# Substitutions in an antibody Fv against a LysR family regulator

The target was a LysR family transcriptional regulator from Enterobacteriaceae, possibly a single domain of it. Its site combined a helical surface with an arginine-rich loop.

Target sequence: MVLLMLSEILNGNGMRHDFNDYVVFMAVAQECSFSRTAVRLGISASTLSHTIRRLEERVGMPLLMRTTRRVAVTEAGKQLLLTLEPGLARIEAGVTAL

Starting antibody Fv: VH: DVQLQESGPSLVKPSQTLSLTCSVTGDSIADNGWSWIRKFPGNRLEYMGYVDISGSTYYNPSLKSRISITRDTSKNQYYLDLNSVTTEDTATYYCANEDLDYWGQGTLVTVSA VL: DIVLTQSPATLSVTPGNSVSLSCRASQSIKDELHWYQQKSHESPRLLIKFAKFLHSGIPSRFSGSGSGTDFTLSINSVETEDFGMYFCQQSETDPLTFGGGTKLEIK

Folding the sequences together gives this model.
């Protein structure tokens, strides 16, 4: 009966926005550096910071800590990565198998 | 799109506190870290310190306990205070983002009796 | 502190020729070396991040190379607007430090 919630989750436009933000988060977590990630992705440091802030607002909690020049992943961020990494790999495998 | 502008006095007397403001437009200062740098006569650049997104600070040990960097997110400004200045603190002072990707125009501060 | 030594201190060049500027670190800084240009009465302008990555909006005649302790900024076919000061800066270890600069001037 409640297919509307599932259709919102499977909405390509909504999923694409969420996936891009999650991919940016995964890149920052891997590089442990906002500056390196901004360079690697070819975006400004400001754009990168806004993207991370927007994702954290949507998730409802911090995923990264910037208390010095270094970047660390929070416990919530580590939990999210455990889901994101296999999930992205399965999507990529599905696309490649086409 | 992000612009930084330094402001404050151009002349400070020895033993006083040098106080500068960096006004940021085009972005919220709460979303980034911010730095101060100075350039002495003779083209020597010195990194002074930063305030990060959490409000934590780092200060160059060369400035010891003379330096303070603070911010006011409601005004979208951050500040430099340098205590007990001498003529050796005469320099052009720049604000910049934490990683020094973009800088303000700089303001010359002369320390003179 | 990590000392960055830039050479030469002054480089005179005729527009159209190519040049290379050197920056050497007192210890390994990996790829944590960045290049800035500063013209008279202007603020520093980022050219190159992490030794080799051209910053957005910087002409492709600028390039960077090196790692560890030895770094080079190259300018192919120098233009009149390229004259000014060039600084390297390291971000491997706090405090961040700058080189003493190379002045690029018209011959």
């Amino acid at each position: 009966m409640v297919l509307l919630m599932l259709s919102e989750i499977l909405n390509g436009n909504g999923m694409r926005h969420d996936f891009n933000d999650y991919v940016v988060f995964m890149a920052v977590a891997q590089e442990c550096s906002f500056s390196r990630t901004a360079v690697r992705l070819g975006i400004s440091a400001s754009t990168l910071s806004h993207t991370i802030r927007r994702l954290e607002e949507r998730v409802g909690m911090p995923l990264l800590m910037r208390t010095t020049r270094r970047v660390a992943v929070t416990e919530a961020g580590k939990q999210l990565l455990l889901t994101l990494e296999p999930g992205l790999a399965r999507i990529e495998a599905g696309v490649t198998a086409l | 799109d992000v612009q930084l502008q330094e402001s404050g006095p151009s002349l400070v007397k020895p033993s006083q506190t040098l106080s500068l403001t960096c006004s940021v437009t085009g972005d919220s200062i709460a979303d980034n870290g911010w730095s101060w740098i100075r350039k002495f006569p003779g083209n020597r650049l010195e990194y002074m310190g930063y305030v990060d997104i959490s409000g934590s600070t780092y200060y160059n040990p060369s400035l010891k306990s003379r330096i303070s960097i603070t911010r006011d997110t409601s005004k979208n400004q951050y500040y430099l205070d340098l205590n007990s200045v001498t003529t050796e603190d005469t320099a052009t002072y720049y604000c910049a983002n934490e990683d020094l990707d973009y800088w303000g125009q700089g303001t010359l501060v002369t320390v003179s009796a | 502190d990590i000392v960055l030594t830039q050479s030469p201190a002054t480089l005179s060049v005729t527009p159209g020729n190519s040049v290379s500027l050197s920056c050497r670190a007192s210890q390994s800084i990996k790829d944590e070396l960045h290049w800035y240009q500063q013209k008279s009465h202007e603020s520093p302008r980022l050219l190159i991040k992490f030794a080799k990555f051209l910053h957005s909006g910087i002409p492709s005649r600028f390039s960077g190379s090196g790692s560890g302790t030895d770094f080079t900024l190259s300018i192919n076919s120098v233009e009149t607007e390229d004259f000014g000061m060039y600084f390297c800066q390291q971000s491997e270890t706090d405090p961040l430090t700058f080189g003493g600069g190379t002045k690029l001037e018209i011959k």

The helical surface included target S35, R36, V39, S46, S49, H50 and R53, and the loop included R66 through R69. Antibody residues are marked heavy or light and numbered sequentially along each chain; unmarked residues are the target's. Binding was never measured, and every structure and outcome here was computed. Each variant was built on, and compared with, the best design so far, called the incumbent.

## Light D94S

Light D94 formed a salt bridge with R69. Serine was evaluated for its effect on binding, and the prediction was neutral. It only grazed R69, suggesting that this bridge was dispensable. The starting design remained the incumbent.

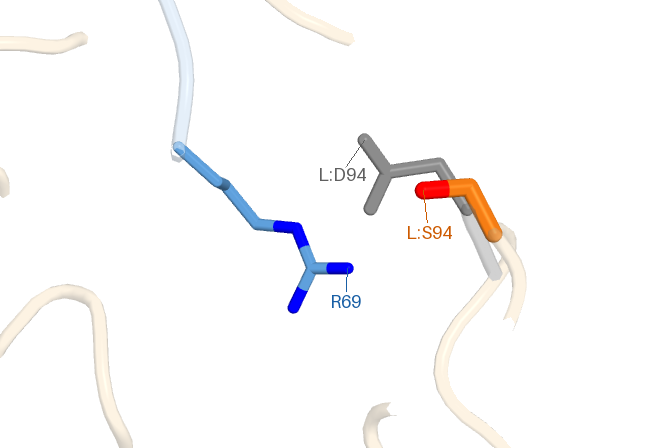
Light D94S beside R69, with the old side chain gray, the new one orange and the target blue. In every panel, a dashed line is a polar contact in that particular model; some don't hold up in repeat predictions, and the text doesn't count them.

## Heavy D31I

Heavy D31 formed a salt bridge with R53 and a backbone hydrogen bond to S49. With isoleucine, predicted binding went up, and the substitution was carried forward. Isoleucine kept the backbone bond and lay against S49, H50 and R53, while heavy N32 gained a hydrogen bond to S49. Covering this helix was probably worth more than pairing charges there.

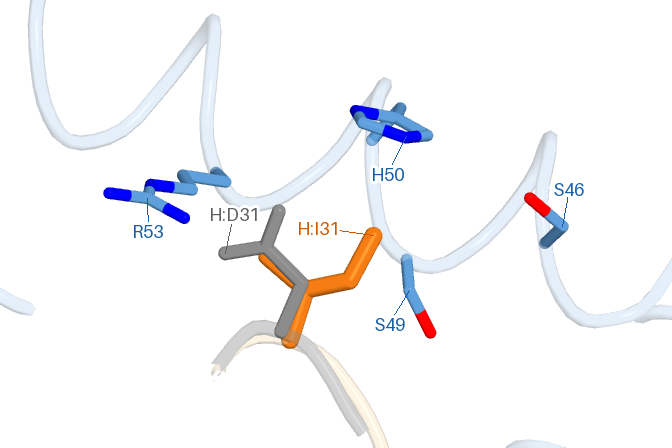
Heavy D31I beside S46, S49, H50 and R53.

## Heavy D52I, heavy I53D and light S91V

Heavy D52 contacted T67 and hydrogen-bonded to the T68 backbone, heavy I53 rested against R66, and light S91 had no stable contact. For binding, the combination was predicted to be beneficial, and it became the incumbent.

Heavy I52 lay against R66 and T67, heavy D53 grazed R66, and light V91 made a backbone hydrogen bond to R69. Heavy E98 regained a salt bridge to R66 lost in the previous step. The loop may have fitted better, though no substitution could be credited alone.

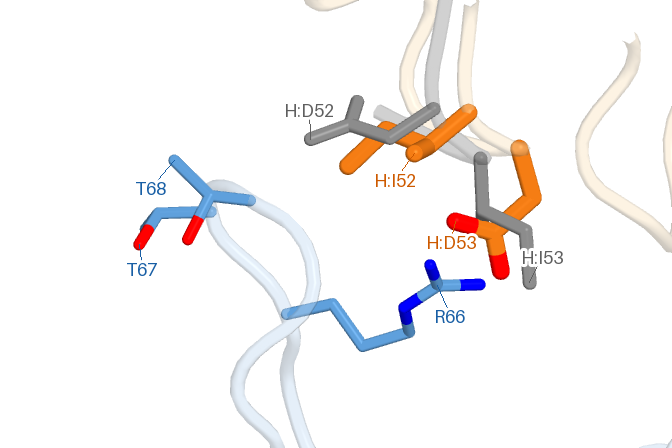
Heavy D52I and I53D beside R66, T67 and T68.

## Heavy Y58W

Heavy Y58 had no lasting contact with the target. With tryptophan, the incumbent's predicted affinity was retained. The larger ring also failed to engage the target, which probably explained the result, and it was not adopted.

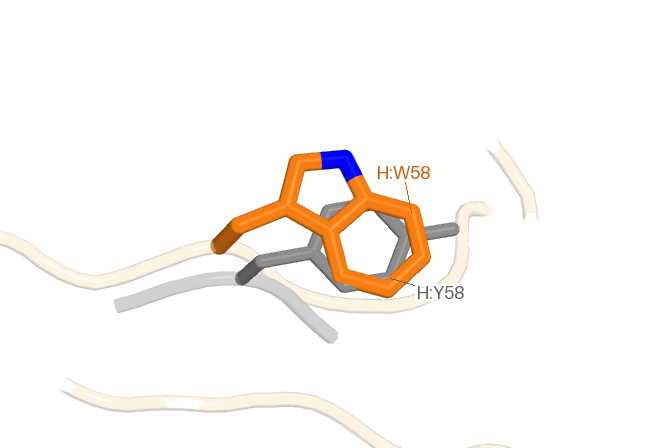
Heavy Y58W, with no target residue near enough to draw.

## Heavy I31L, heavy Y50R and light L96Q

Heavy I31 touched S49 and H50, and light L96 touched R69. Heavy Y50 lay against T68 and R69 and hydrogen-bonded to the R69 backbone. The computed call on binding was neutral, so the incumbent stayed.

Leucine contacted H50 and R53, glutamine lost contact, and arginine bonded to the T68 backbone while bringing positive charge near R69. Gains elsewhere, including a backbone hydrogen bond from light E92 to R69, may have offset the costs.

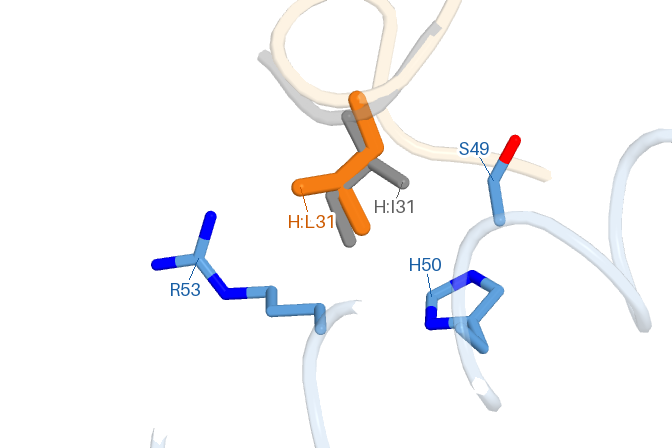
Heavy I31L beside S49, H50 and R53.

## Heavy I31Y, light K49I and light F50E

Heavy I31 touched S49 and H50, light K49 hydrogen-bonded to S35 and touched V39, and light F50 covered S35, R36 and V39. Predicted binding went down sharply, and the variant was dropped. It could not be placed reliably on the target, so no contacts were available to explain the loss.

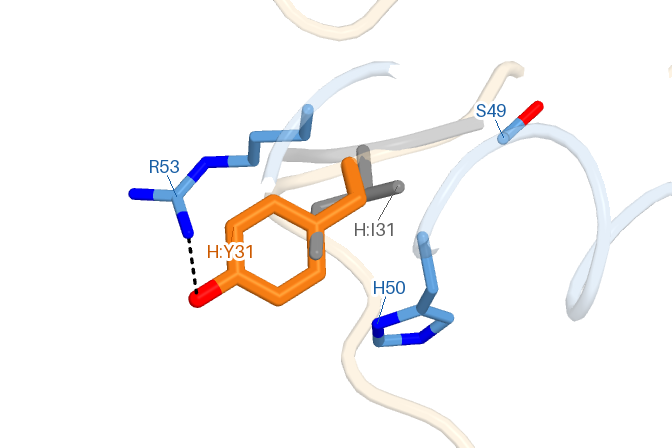
Heavy I31Y with S49, H50 and R53.

## Heavy Y50L, heavy S56N and light K49Q

Heavy Y50 engaged T68 and R69, heavy S56 grazed T67, and light K49 met S35 and V39. For modelled binding, the set was neutral and was not kept. Leucine still touched R69, glutamine still touched V39, and asparagine skimmed R66 and T67. The hydrogen bonds from tyrosine and lysine therefore appeared expendable.

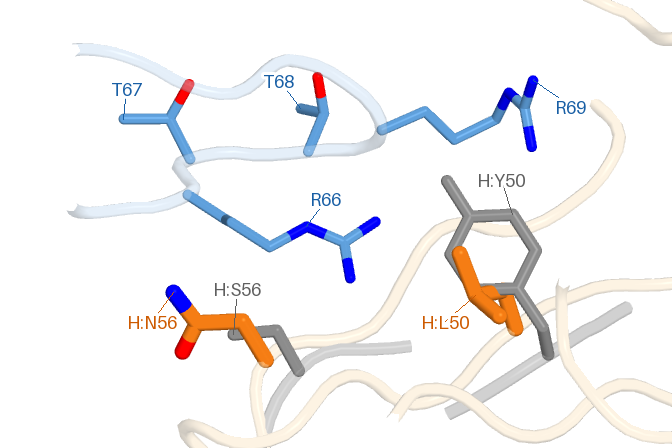
Heavy Y50L and S56N beside R66, T67, T68 and R69.

## Light D31V, light D94V and light L96N

Light D31 and light D94 formed salt bridges with R36 and R69 respectively, and light L96 rested against R69. Predicted affinity was diminished relative to the incumbent, which stayed.

Light V31 and light N96 made no stable contact, while light V94 touched R69. Heavy Y50 and light V91 lost their hydrogen bonds to R69. Since other substitutions at light 94 and 96 had been tolerated, the lost R36 bridge or the cumulative disturbance around R69 was a plausible cause.

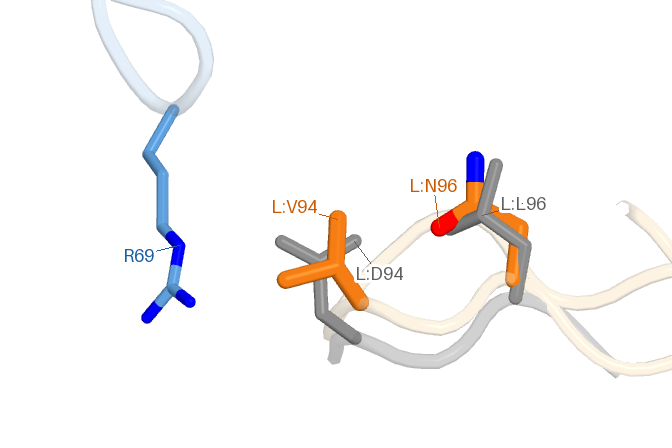
Light D94V and L96N beside R69.

## Heavy N32S, heavy S56R and light L96I

Heavy N32 hydrogen-bonded to S49, heavy S56 grazed T67, and light L96 touched R69. When the set was evaluated for binding, the prediction was neutral, leaving the incumbent in place. Serine hardly reached S49, arginine lay against T67, and isoleucine preserved the R69 contact. Small losses and gains may have cancelled.

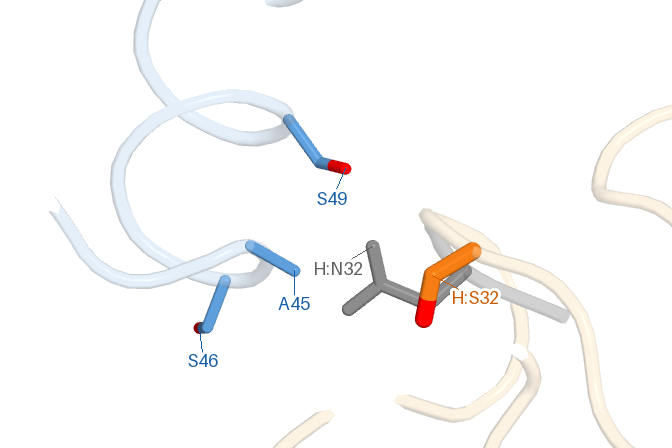
Heavy N32S beside A45, S46 and S49.

## Heavy Y50F, heavy E98G and light D94E

Heavy Y50 engaged T68 and R69, while heavy E98 formed a salt bridge with R66 and light D94 with R69. Expected binding fell steeply, and the variant was discarded.

Phenylalanine touched only T68, glycine made no stable contact, and light E94 met R69 without a bridge. Light V91 also lost its bond to R69. Heavy E98G was the likeliest cause, because the other positions had tolerated change and glycine both removes charge and loosens a loop, but it was not tested alone.

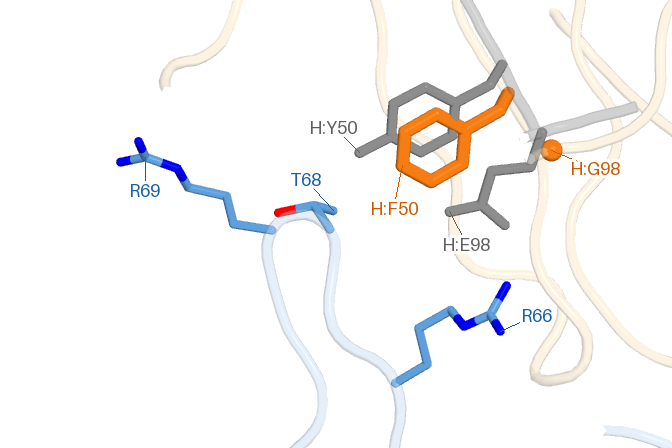
Heavy Y50F and E98G beside R66, T68 and R69.

## Heavy Y50L, heavy S56N and light F53Y

Heavy Y50 contacted T68 and R69, heavy S56 skimmed T67, and light F53 leaned on V39. For predicted binding, these substitutions were neutral, and none was kept. Leucine and asparagine made only glancing contact with the loop, while tyrosine maintained the V39 contact. New packing between heavy Y58 and T68 may have compensated for the missing ring at heavy 50.

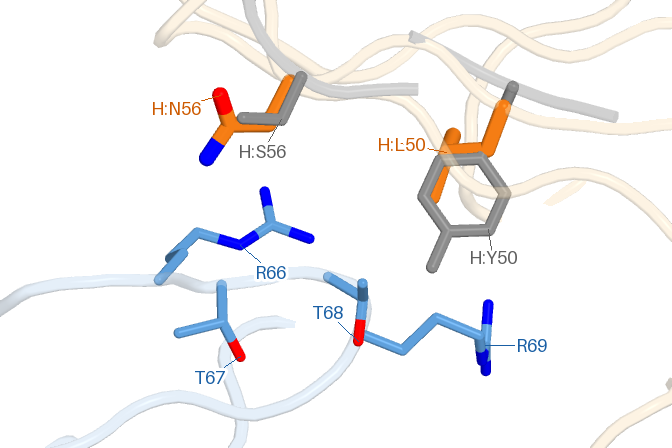
Heavy Y50L and S56N near R66, T67, T68 and R69.

## Heavy N32Q, heavy Y58W and light F53N

Heavy N32 hydrogen-bonded to S49, heavy Y58 had no stable contact, and light F53 touched V39. Predicted affinity improved over the incumbent, and all three substitutions were carried forward.

Glutamine only brushed A45, S46 and S49, tryptophan remained unengaged, and asparagine still touched V39. Elsewhere, heavy D53 gained a salt bridge to R66, heavy I31 a backbone bond to S49, and heavy D99 packing against S35. The benefit may thus have been indirect, and its source was not isolated.

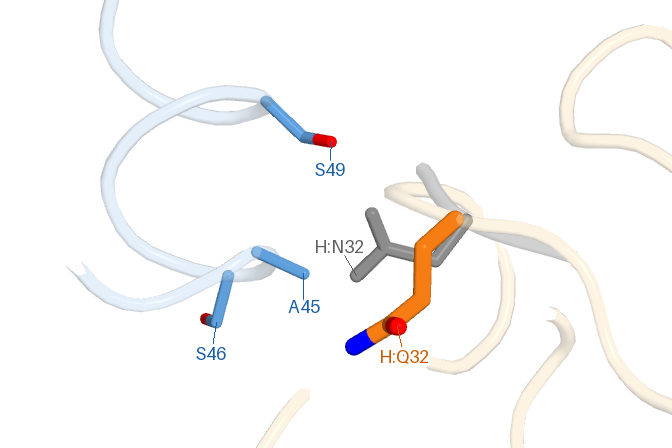
Heavy N32Q beside A45, S46 and S49.

## Heavy D27I, heavy Y50R and light E32K

Heavy D27 hydrogen-bonded to S46 and H50, heavy Y50 engaged T68 and R69, and light E32 formed a salt bridge with R36. The computed call on binding was strongly unfavorable, and the incumbent stayed.

Isoleucine merely touched S46, while arginine and lysine placed positive charge near R69 and R36 respectively. Heavy Y50R had been tolerated in another combination, so the lost heavy D27 bonds and repulsion at R36 seemed the likelier causes.

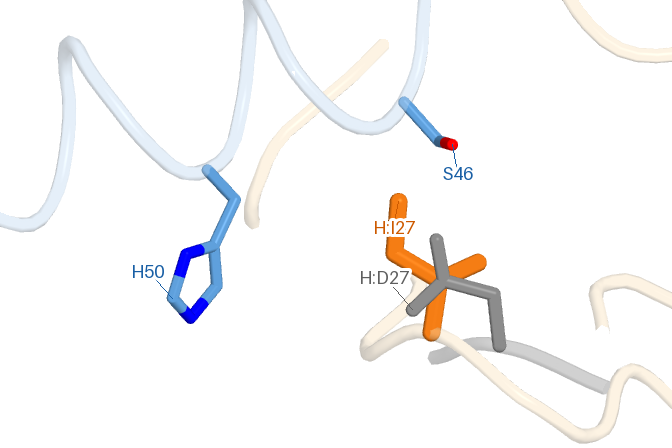
Heavy D27I beside S46 and H50.

## Light F50W

Light F50 covered S35, R36 and V39. With tryptophan, modelled binding went down, so phenylalanine stayed. The same residues remained in contact, leaving the loss unexplained, although the bulkier ring may have fitted less well.

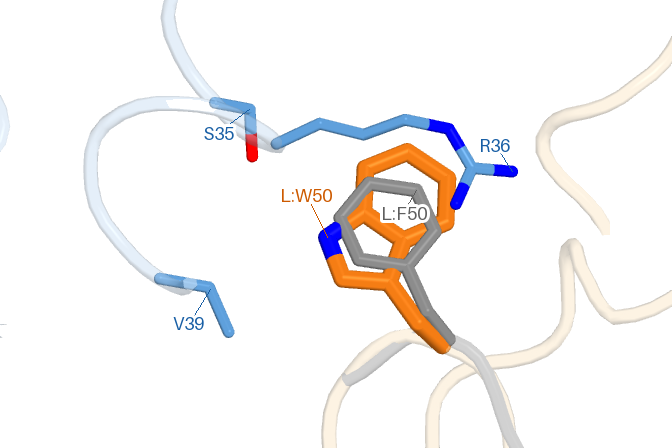
Light F50W beside S35, R36 and V39.

## Light F50A

The same phenylalanine over S35, R36 and V39 was next shortened to alanine. For binding, this was predicted to be highly detrimental, and it was not kept. Alanine made no stable contact, suggesting that the ring's packing was a major support of the interface.

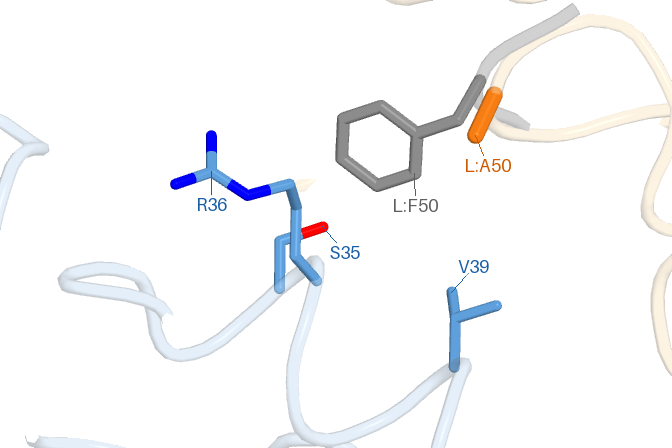
Light F50A beside S35, R36 and V39.

## Light N53L

Light N53 rested against V39. With leucine, predicted affinity was diminished, and asparagine stayed. Leucine also touched V39, so the contacts did not explain the difference. A small polar side chain may simply have suited this position better.

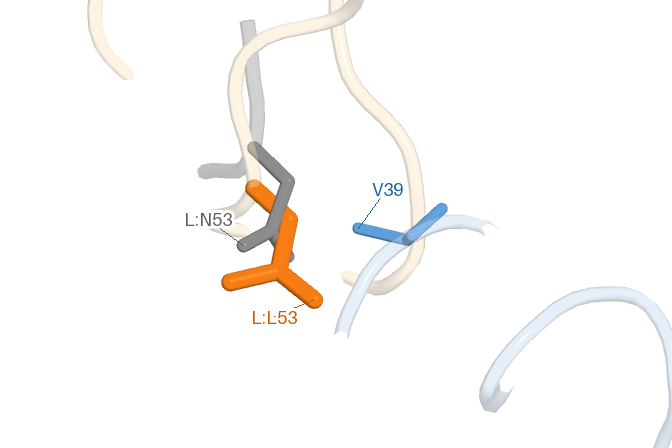
Light N53L beside V39.

## The final design

The best design came from the variant with heavy N32Q, heavy Y58W and light F53N, which also inherited heavy D31I, heavy D52I, heavy I53D and light S91V. Its predicted binding was far better than the starting design's, and its interface was modelled with moderate confidence.

Final sequence: VH: DVQLQESGPSLVKPSQTLSLTCSVTGDSIAIQGWSWIRKFPGNRLEYMGYVIDSGSTWYNPSLKSRISITRDTSKNQYYLDLNSVTTEDTATYYCANEDLDYWGQGTLVTVSA VL: DIVLTQSPATLSVTPGNSVSLSCRASQSIKDELHWYQQKSHESPRLLIKFAKNLHSGIPSRFSGSGSGTDFTLSINSVETEDFGMYFCQQVETDPLTFGGGTKLEIK

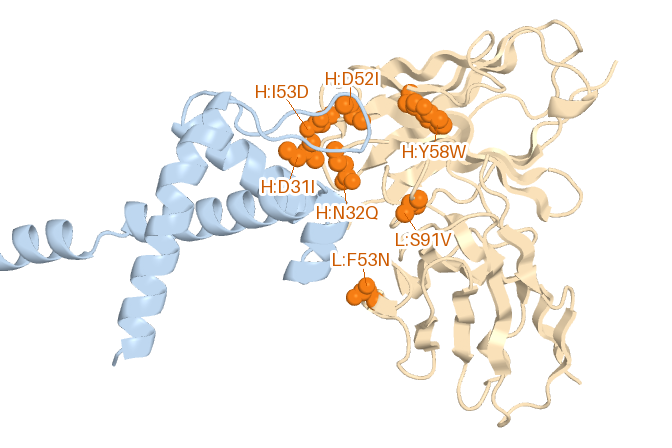
The final complex, with the target pale blue, the antibody pale orange and the substituted side chains as orange spheres.

## What this target wants from a binder

On the helical surface, the predictions favored well-fitted hydrophobic side chains. Single substitutions gave the clearest evidence: isoleucine outperformed aspartate at heavy 31, against S49 and H50, and phenylalanine outperformed both tryptophan and alanine at light 50, over S35, R36 and V39. At light 53, however, asparagine was preferred to leucine.

The predictions also favored acidic partners, with light D31 and light E32 facing R36, heavy D53 and heavy E98 facing R66, and heavy D27 hydrogen-bonding to S46 and H50. This evidence, like that for heavy I52 against the loop and light V91, came from combined substitutions and was less certain. Around R69, heavy 50, light 94 and light 96 each tolerated some change.

The changes to avoid, by these predictions, were resizing the light F50 ring and combinations that removed heavy D27, stripped acids from around R36 or R66, or put positive charge beside R36.